# Mutating a nanobody against a YCII-related protein

The surface covered by this nanobody combined an acidic helical face, interspersed with hydrophobic side chains, and the edge of a neighbouring strand. It belonged to a YCII-related domain-containing protein from a Gammaproteobacteria bacterium. All structures and outcomes here came from computation, and no affinity was measured.

Target: MFVIELIYKASLEDIDAHMGAHVRFLNKYYAAGNFLVSGRKIPREGGIILSVGKNLEEIEAIVLEDPFCKHGLADFRIQALSRLPRGS

Starting nanobody: QVQLVESGGGLVQPGGSLRLSCAASGFTGSILQMGWYRQAPGKQRELVARFDVYGATDYADSVKGRFTISGDNAKNTVYLQMNSLKPEDTAVYYCNAVSTRRGITTPLNSYWGQGTQVTVSS

Numbering runs sequentially along each chain, not by an antibody scheme. Every mutation was made in the binder and compared with the baseline, the best design up to that trial.

## Trial 1: Ser110 to Leu

Ser110, in CDR3, hydrogen-bonded through its backbone to target Lys9 and Asp75. The leucine variant was predicted to bind far worse. No reliable pose emerged, perhaps because a larger side chain crowded this close backbone approach.

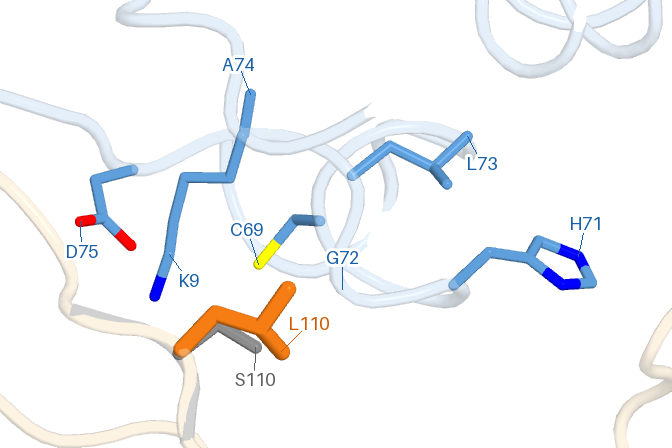
Ser110 to Leu is overlaid on the baseline pose near target Lys9 and Asp75, with the old side chain gray, the new one orange and target residues blue. Throughout, dashed lines are the polar contacts of just the one model drawn; the description keeps to bonds found in a majority of the models.

## Trial 2: Arg102 to Phe

Arg102, in CDR3, packed against target Leu56 and Glu57 and formed salt bridges with Glu57 and Glu60. Phenylalanine was computed to be highly unfavorable. The binding mode became uncertain, plausibly because an uncharged ring could not complement the acidic patch.

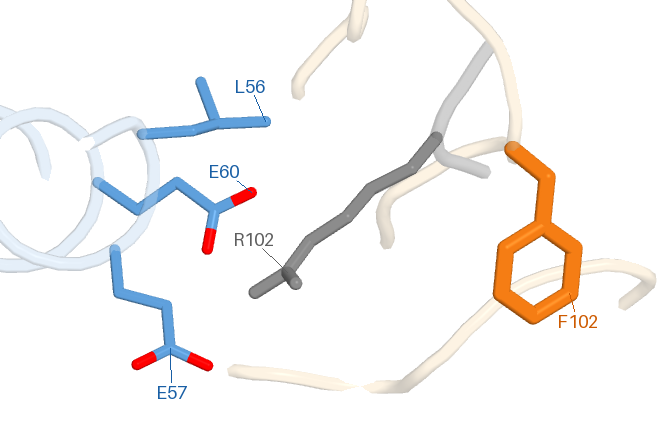
Arg102 to Phe is shown with target Leu56, Glu57 and Glu60.

## Trial 3: Ser110 to Tyr

Tyrosine replaced the serine whose backbone bonded to target Lys9 and Asp75. The model made this variant much less likely to bind and could not place it confidently. Keeping a hydroxyl did not help, suggesting that size mattered here.

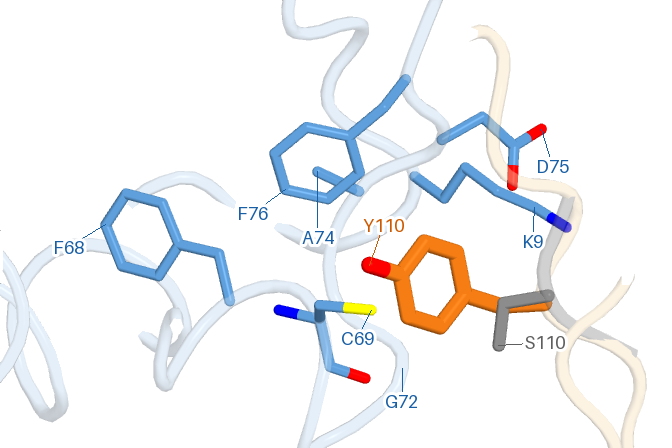
Ser110 to Tyr is overlaid on the baseline pose near target Lys9, Gly72 and Asp75.

## Trial 4: Leu32 to Met, Gln33 to Met, Arg50 to Tyr

In CDR1, Leu32 packed against target Glu60 and Leu64, while Gln33 grazed Leu64, Cys69 and Lys70. Arg50, in CDR2, lay against target Lys70 despite their like charges. The combination was predicted to be strongly deleterious. Without a dependable pose, no single mutation could be blamed.

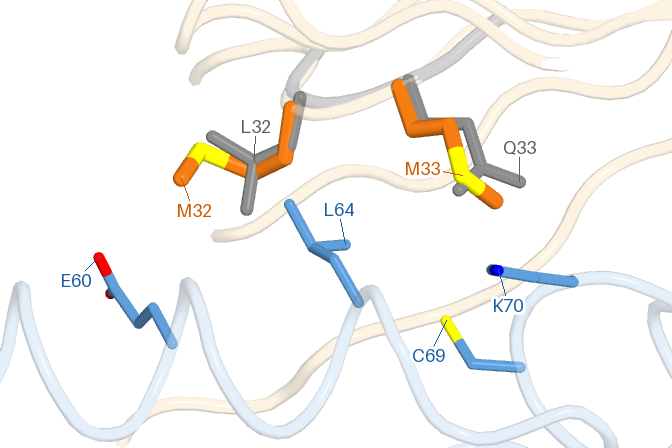
Leu32 to Met and Gln33 to Met appear with target Glu60, Leu64, Cys69 and Lys70.

## Trial 5: Thr106 to Phe

Thr106, in CDR3, touched target Leu56 and shared a backbone hydrogen bond with Ile78. Predicted binding was far worse with phenylalanine. The ring kept those contacts and added packing against Ile78, but binder Ile104 and Thr105 lost their hydrogen bonds to target Gln79. Its bulk may have shifted the loop.

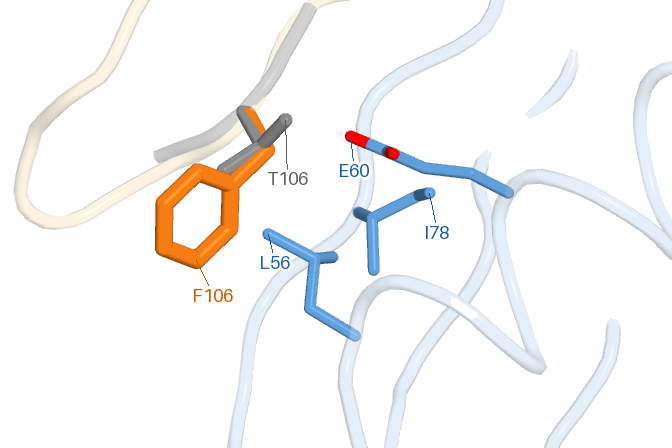
Thr106 to Phe is shown with target Leu56, Glu60 and Ile78.

## Trial 6: Leu32 to Asn

Leu32 rested against target Glu60 and Leu64. Asparagine was computed to be very unfavorable and left the pose unresolved. A polar amide was probably a poor partner for the target's hydrophobic Leu64.

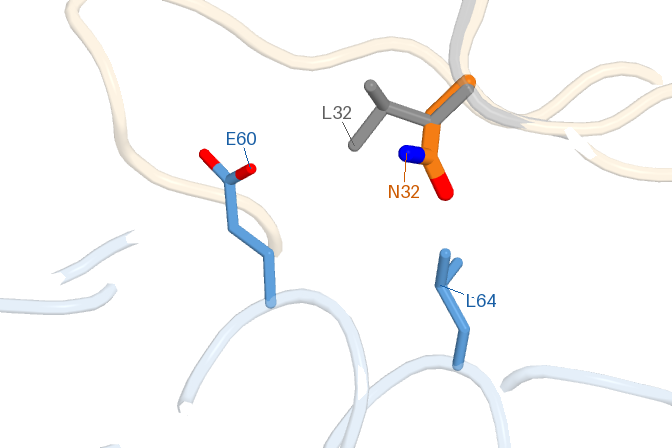
Leu32 to Asn is overlaid on the baseline pose beside target Glu60 and Leu64.

## Trial 7: Leu32 to Val, Tyr54 to Ser, Thr100 to Val

Alongside Leu32, CDR2's Tyr54 covered target Glu57, Glu60, Ala61 and Leu64 and hydrogen-bonded to Glu60, which CDR3's Thr100 only brushed. This variant was predicted to bind worse. Val100 packed against Glu60, but Val32 retained only Leu64 and Ser54 made no consistent contact. Reduced coverage of the helix was a plausible cause.

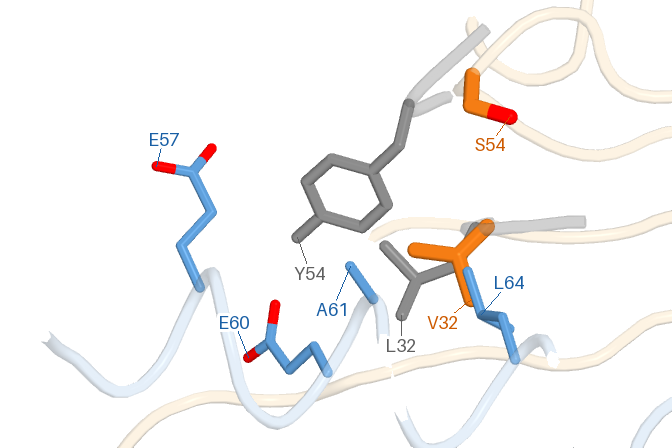
Tyr54 to Ser and Leu32 to Val appear with target Glu57, Glu60, Ala61 and Leu64.

## Trial 8: Arg102 to Asn

Arg102 paired with target Glu57 and Glu60. With asparagine, binding was much less likely by the model, and no convincing pose remained. Polarity alone apparently could not replace a long, positive side chain.

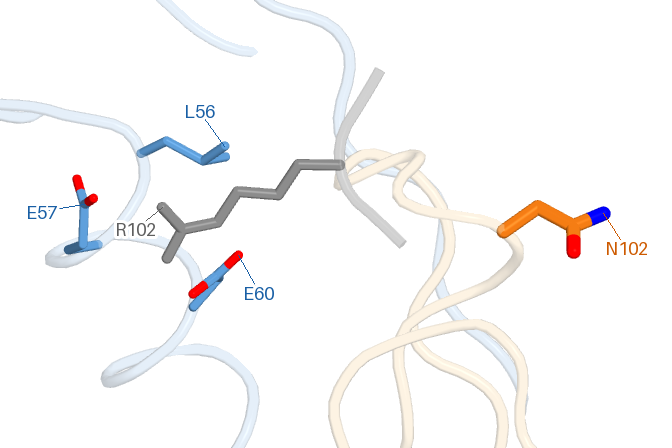
Arg102 to Asn is overlaid on the baseline pose near target Leu56, Glu57 and Glu60.

## Trial 9: Tyr54 to Phe, Arg102 to Glu, Asn109 to Arg

Tyr54 and Arg102 both engaged target Glu60, while CDR3's Asn109 packed against target Asp75. Together the mutations were predicted to be severely deleterious. The complex could not be modelled confidently. Glu102 may have repelled the target's glutamates, although its effect was not isolated.

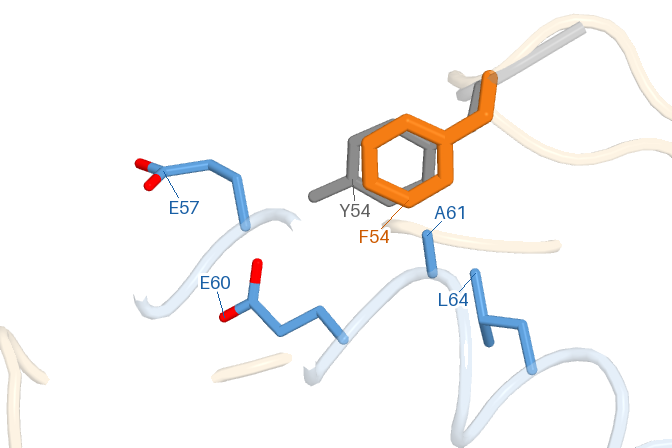
Tyr54 to Phe is shown with target Glu57, Glu60, Ala61 and Leu64.

## Trial 10: Asp52 to Asn, Ile104 to Leu, Leu108 to Ile

Asp52, in CDR2, touched target Leu64. In CDR3, the backbones of Ile104 and Leu108 bonded to target Gln79 and Phe76, respectively, and Leu108 packed against Val63. The set was predicted to be neutral and was not kept. These contacts survived, as might be expected of conservative changes. Ile108 added packing against target Glu60, Phe76 and Ile78 without evident benefit.

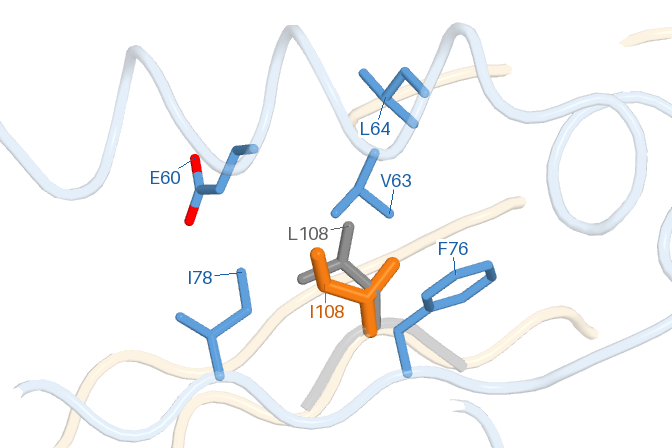
Leu108 to Ile is shown with target Glu60, Val63, Phe76 and Ile78.

## Trial 11: Pro107 to Val

Pro107, in CDR3, made only glancing contact with target Phe76 and Arg77. The valine variant was predicted to bind far better and became the baseline. Val107 packed against Arg77, and binder Thr100 gained packing and a hydrogen bond with target Glu60. Removing proline's backbone constraint may have let the loop settle along the strand.

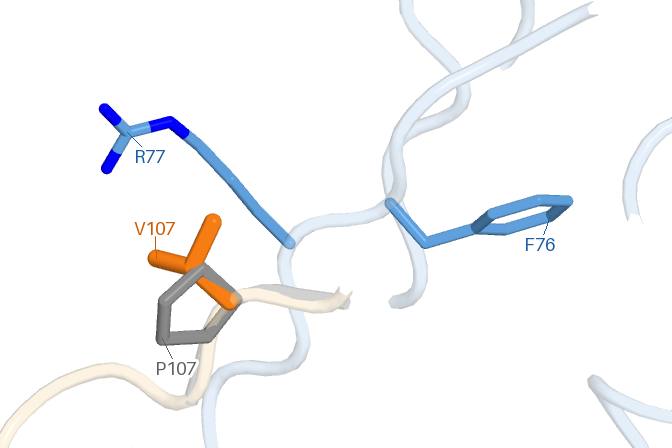
Pro107 to Val is shown with target Phe76 and Arg77.

## Trial 12: Thr105 to Pro

Thr105, in CDR3, hydrogen-bonded to target Gln79. Proline was computed to be favorable and was carried forward. It packed against target Arg77 and Gln79, although both Thr105's hydrogen bond and binder Ile104's bond to Gln79 disappeared. Packing and a stiffer loop at this position may have outweighed those losses.

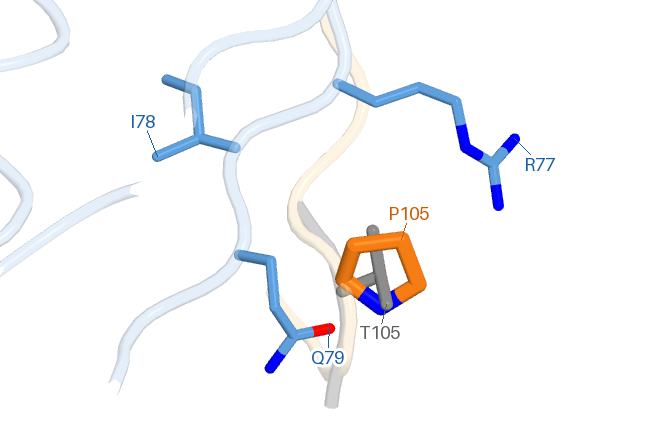
Thr105 to Pro is shown with target Arg77, Ile78 and Gln79.

## Trial 13: Leu32 to Arg, Tyr54 to Leu, Thr100 to Tyr

Leu32 packed against target Glu60 and Leu64, Tyr54 against Ala61 and Leu64, and both Tyr54 and Thr100 hydrogen-bonded to Glu60. The model rated this variant less likely to bind. Tyr100 kept its bond, but Leu54 could not, and Arg32 traded its packing for a salt bridge with Glu60. Binder Arg102 lost its own bridge there, suggesting competition, and both it and Thr106 left target Leu56.

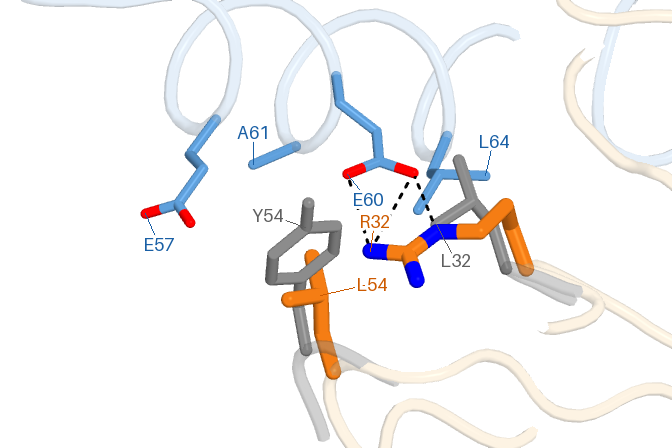
Tyr54 to Leu and Leu32 to Arg appear with target Glu57, Glu60, Ala61 and Leu64.

## Trial 14: Val107 to Arg

In this baseline, Val107 only skimmed target Phe76 and Arg77. Arginine was predicted to be neutral, so valine stayed. Arg107 sat near the like-charged Arg77, while binder Arg102 regained a salt bridge with target Glu57. This tolerance suggested that the earlier gain owed more to removing proline than to adding valine.

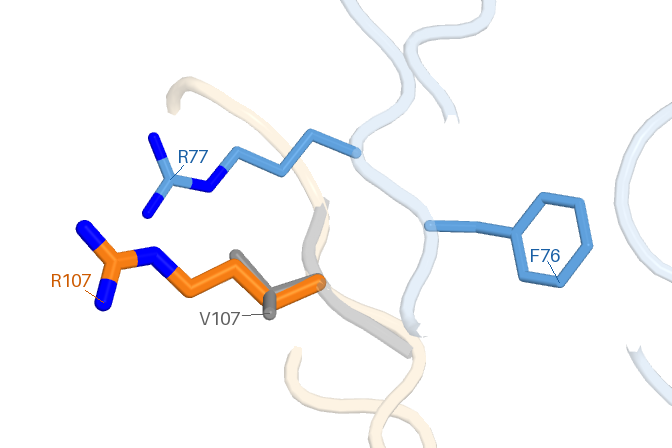
Val107 to Arg is shown with target Phe76 and Arg77.

## Trial 15: Asp52 to Thr, Thr100 to Ser, Asn109 to Thr

Asp52 touched target Leu64, Thr100 packed against and bonded to Glu60, and Asn109 touched Asp75. The trio was predicted to be beneficial and entered the baseline. Each kept its partner, Ser100 through the hydrogen bond alone. Binder Arg50 gained a salt bridge with target Glu65 and a hydrogen bond to Leu64's backbone, while binder Asp58 lost its bridge to target Lys70. Removing a negative charge near the acidic helix may have helped, but no mutation was tested alone.

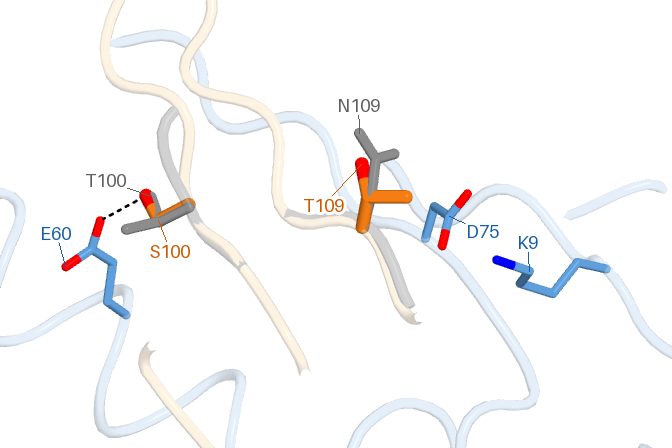
Asn109 to Thr and Thr100 to Ser appear with target Lys9, Glu60 and Asp75.

## Trial 16: Arg102 to Lys

Arg102 packed against target Leu56 and Glu57 and bridged to Glu57 and Glu60. Lysine left predicted binding about the same and was not adopted. It retained only the Leu56 contact, suggesting that length and positive charge mattered more than particular salt bridges.

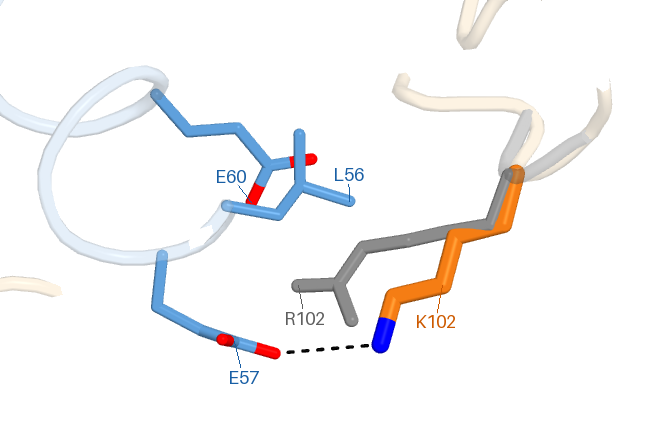
Arg102 to Lys is shown with target Leu56, Glu57 and Glu60.

## Trial 17: Arg50 to Tyr, Tyr54 to Leu, Ser100 to Asn

Arg50 engaged target Leu64, Glu65 and Lys70, Tyr54 lay across the helix, and Ser100 bonded to target Glu60. These mutations were computed to be strongly unfavorable. Asn100 kept the bond, but Tyr50 touched only Lys70, Leu54 had no stable contact, and binder Thr52 lost target Leu64. CDR2's loosened hold probably contributed.

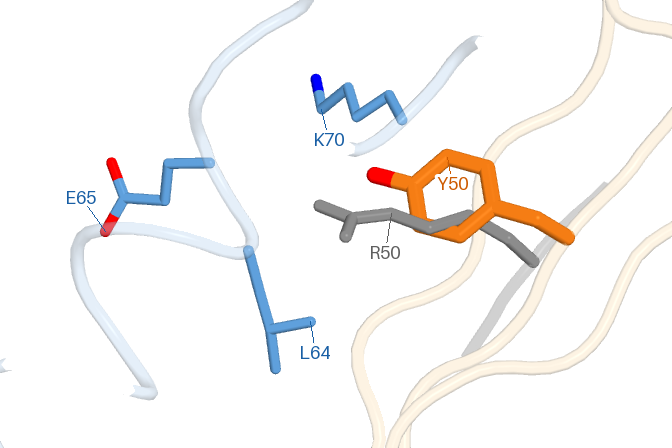
Arg50 to Tyr is shown with target Leu64, Glu65 and Lys70.

## What this target wants from a binder

The best design came from trial 15 and carried Thr52, Ser100, Pro105, Val107 and Thr109. It was predicted to bind far better than the starting nanobody, with a confidently modelled interface.

Final nanobody: QVQLVESGGGLVQPGGSLRLSCAASGFTGSILQMGWYRQAPGKQRELVARFTVYGATDYADSVKGRFTISGDNAKNTVYLQMNSLKPEDTAVYYCNAVSSRRGIPTVLTSYWGQGTQVTVSS

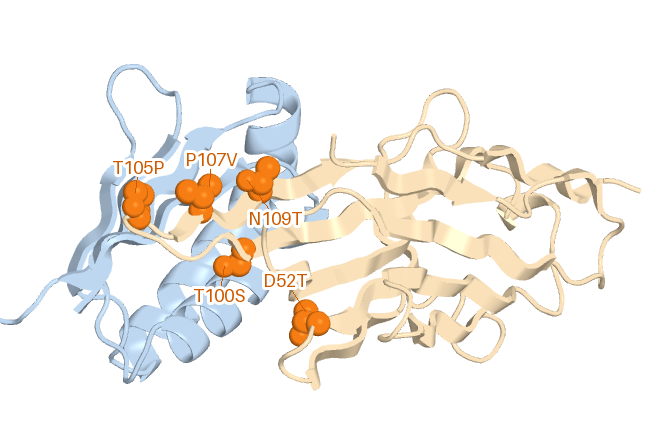
The final complex is shown with the target pale blue, the binder pale orange and the side chains that differ from the start as orange spheres.

Against the target's helix, the predictions favored hydrophobic Leu32 on Leu64 and a long, positive side chain at binder position 102, near Glu57 and Glu60. The best design also retained binder Tyr54 across the helix and Arg50 beside target Glu65, with Ser100 bonding to target Glu60, though these positions were varied only in combinations.

Along the target's strand, the backbones of binder residues 106, 108 and 110 carried the hydrogen bonds. The predictions favored small side chains at 106 and 110, proline at 105, and a non-proline residue such as valine or arginine at 107. They argued against bulk at 106 or 110, a polar amide at 32, and loss of the positive charge at 102.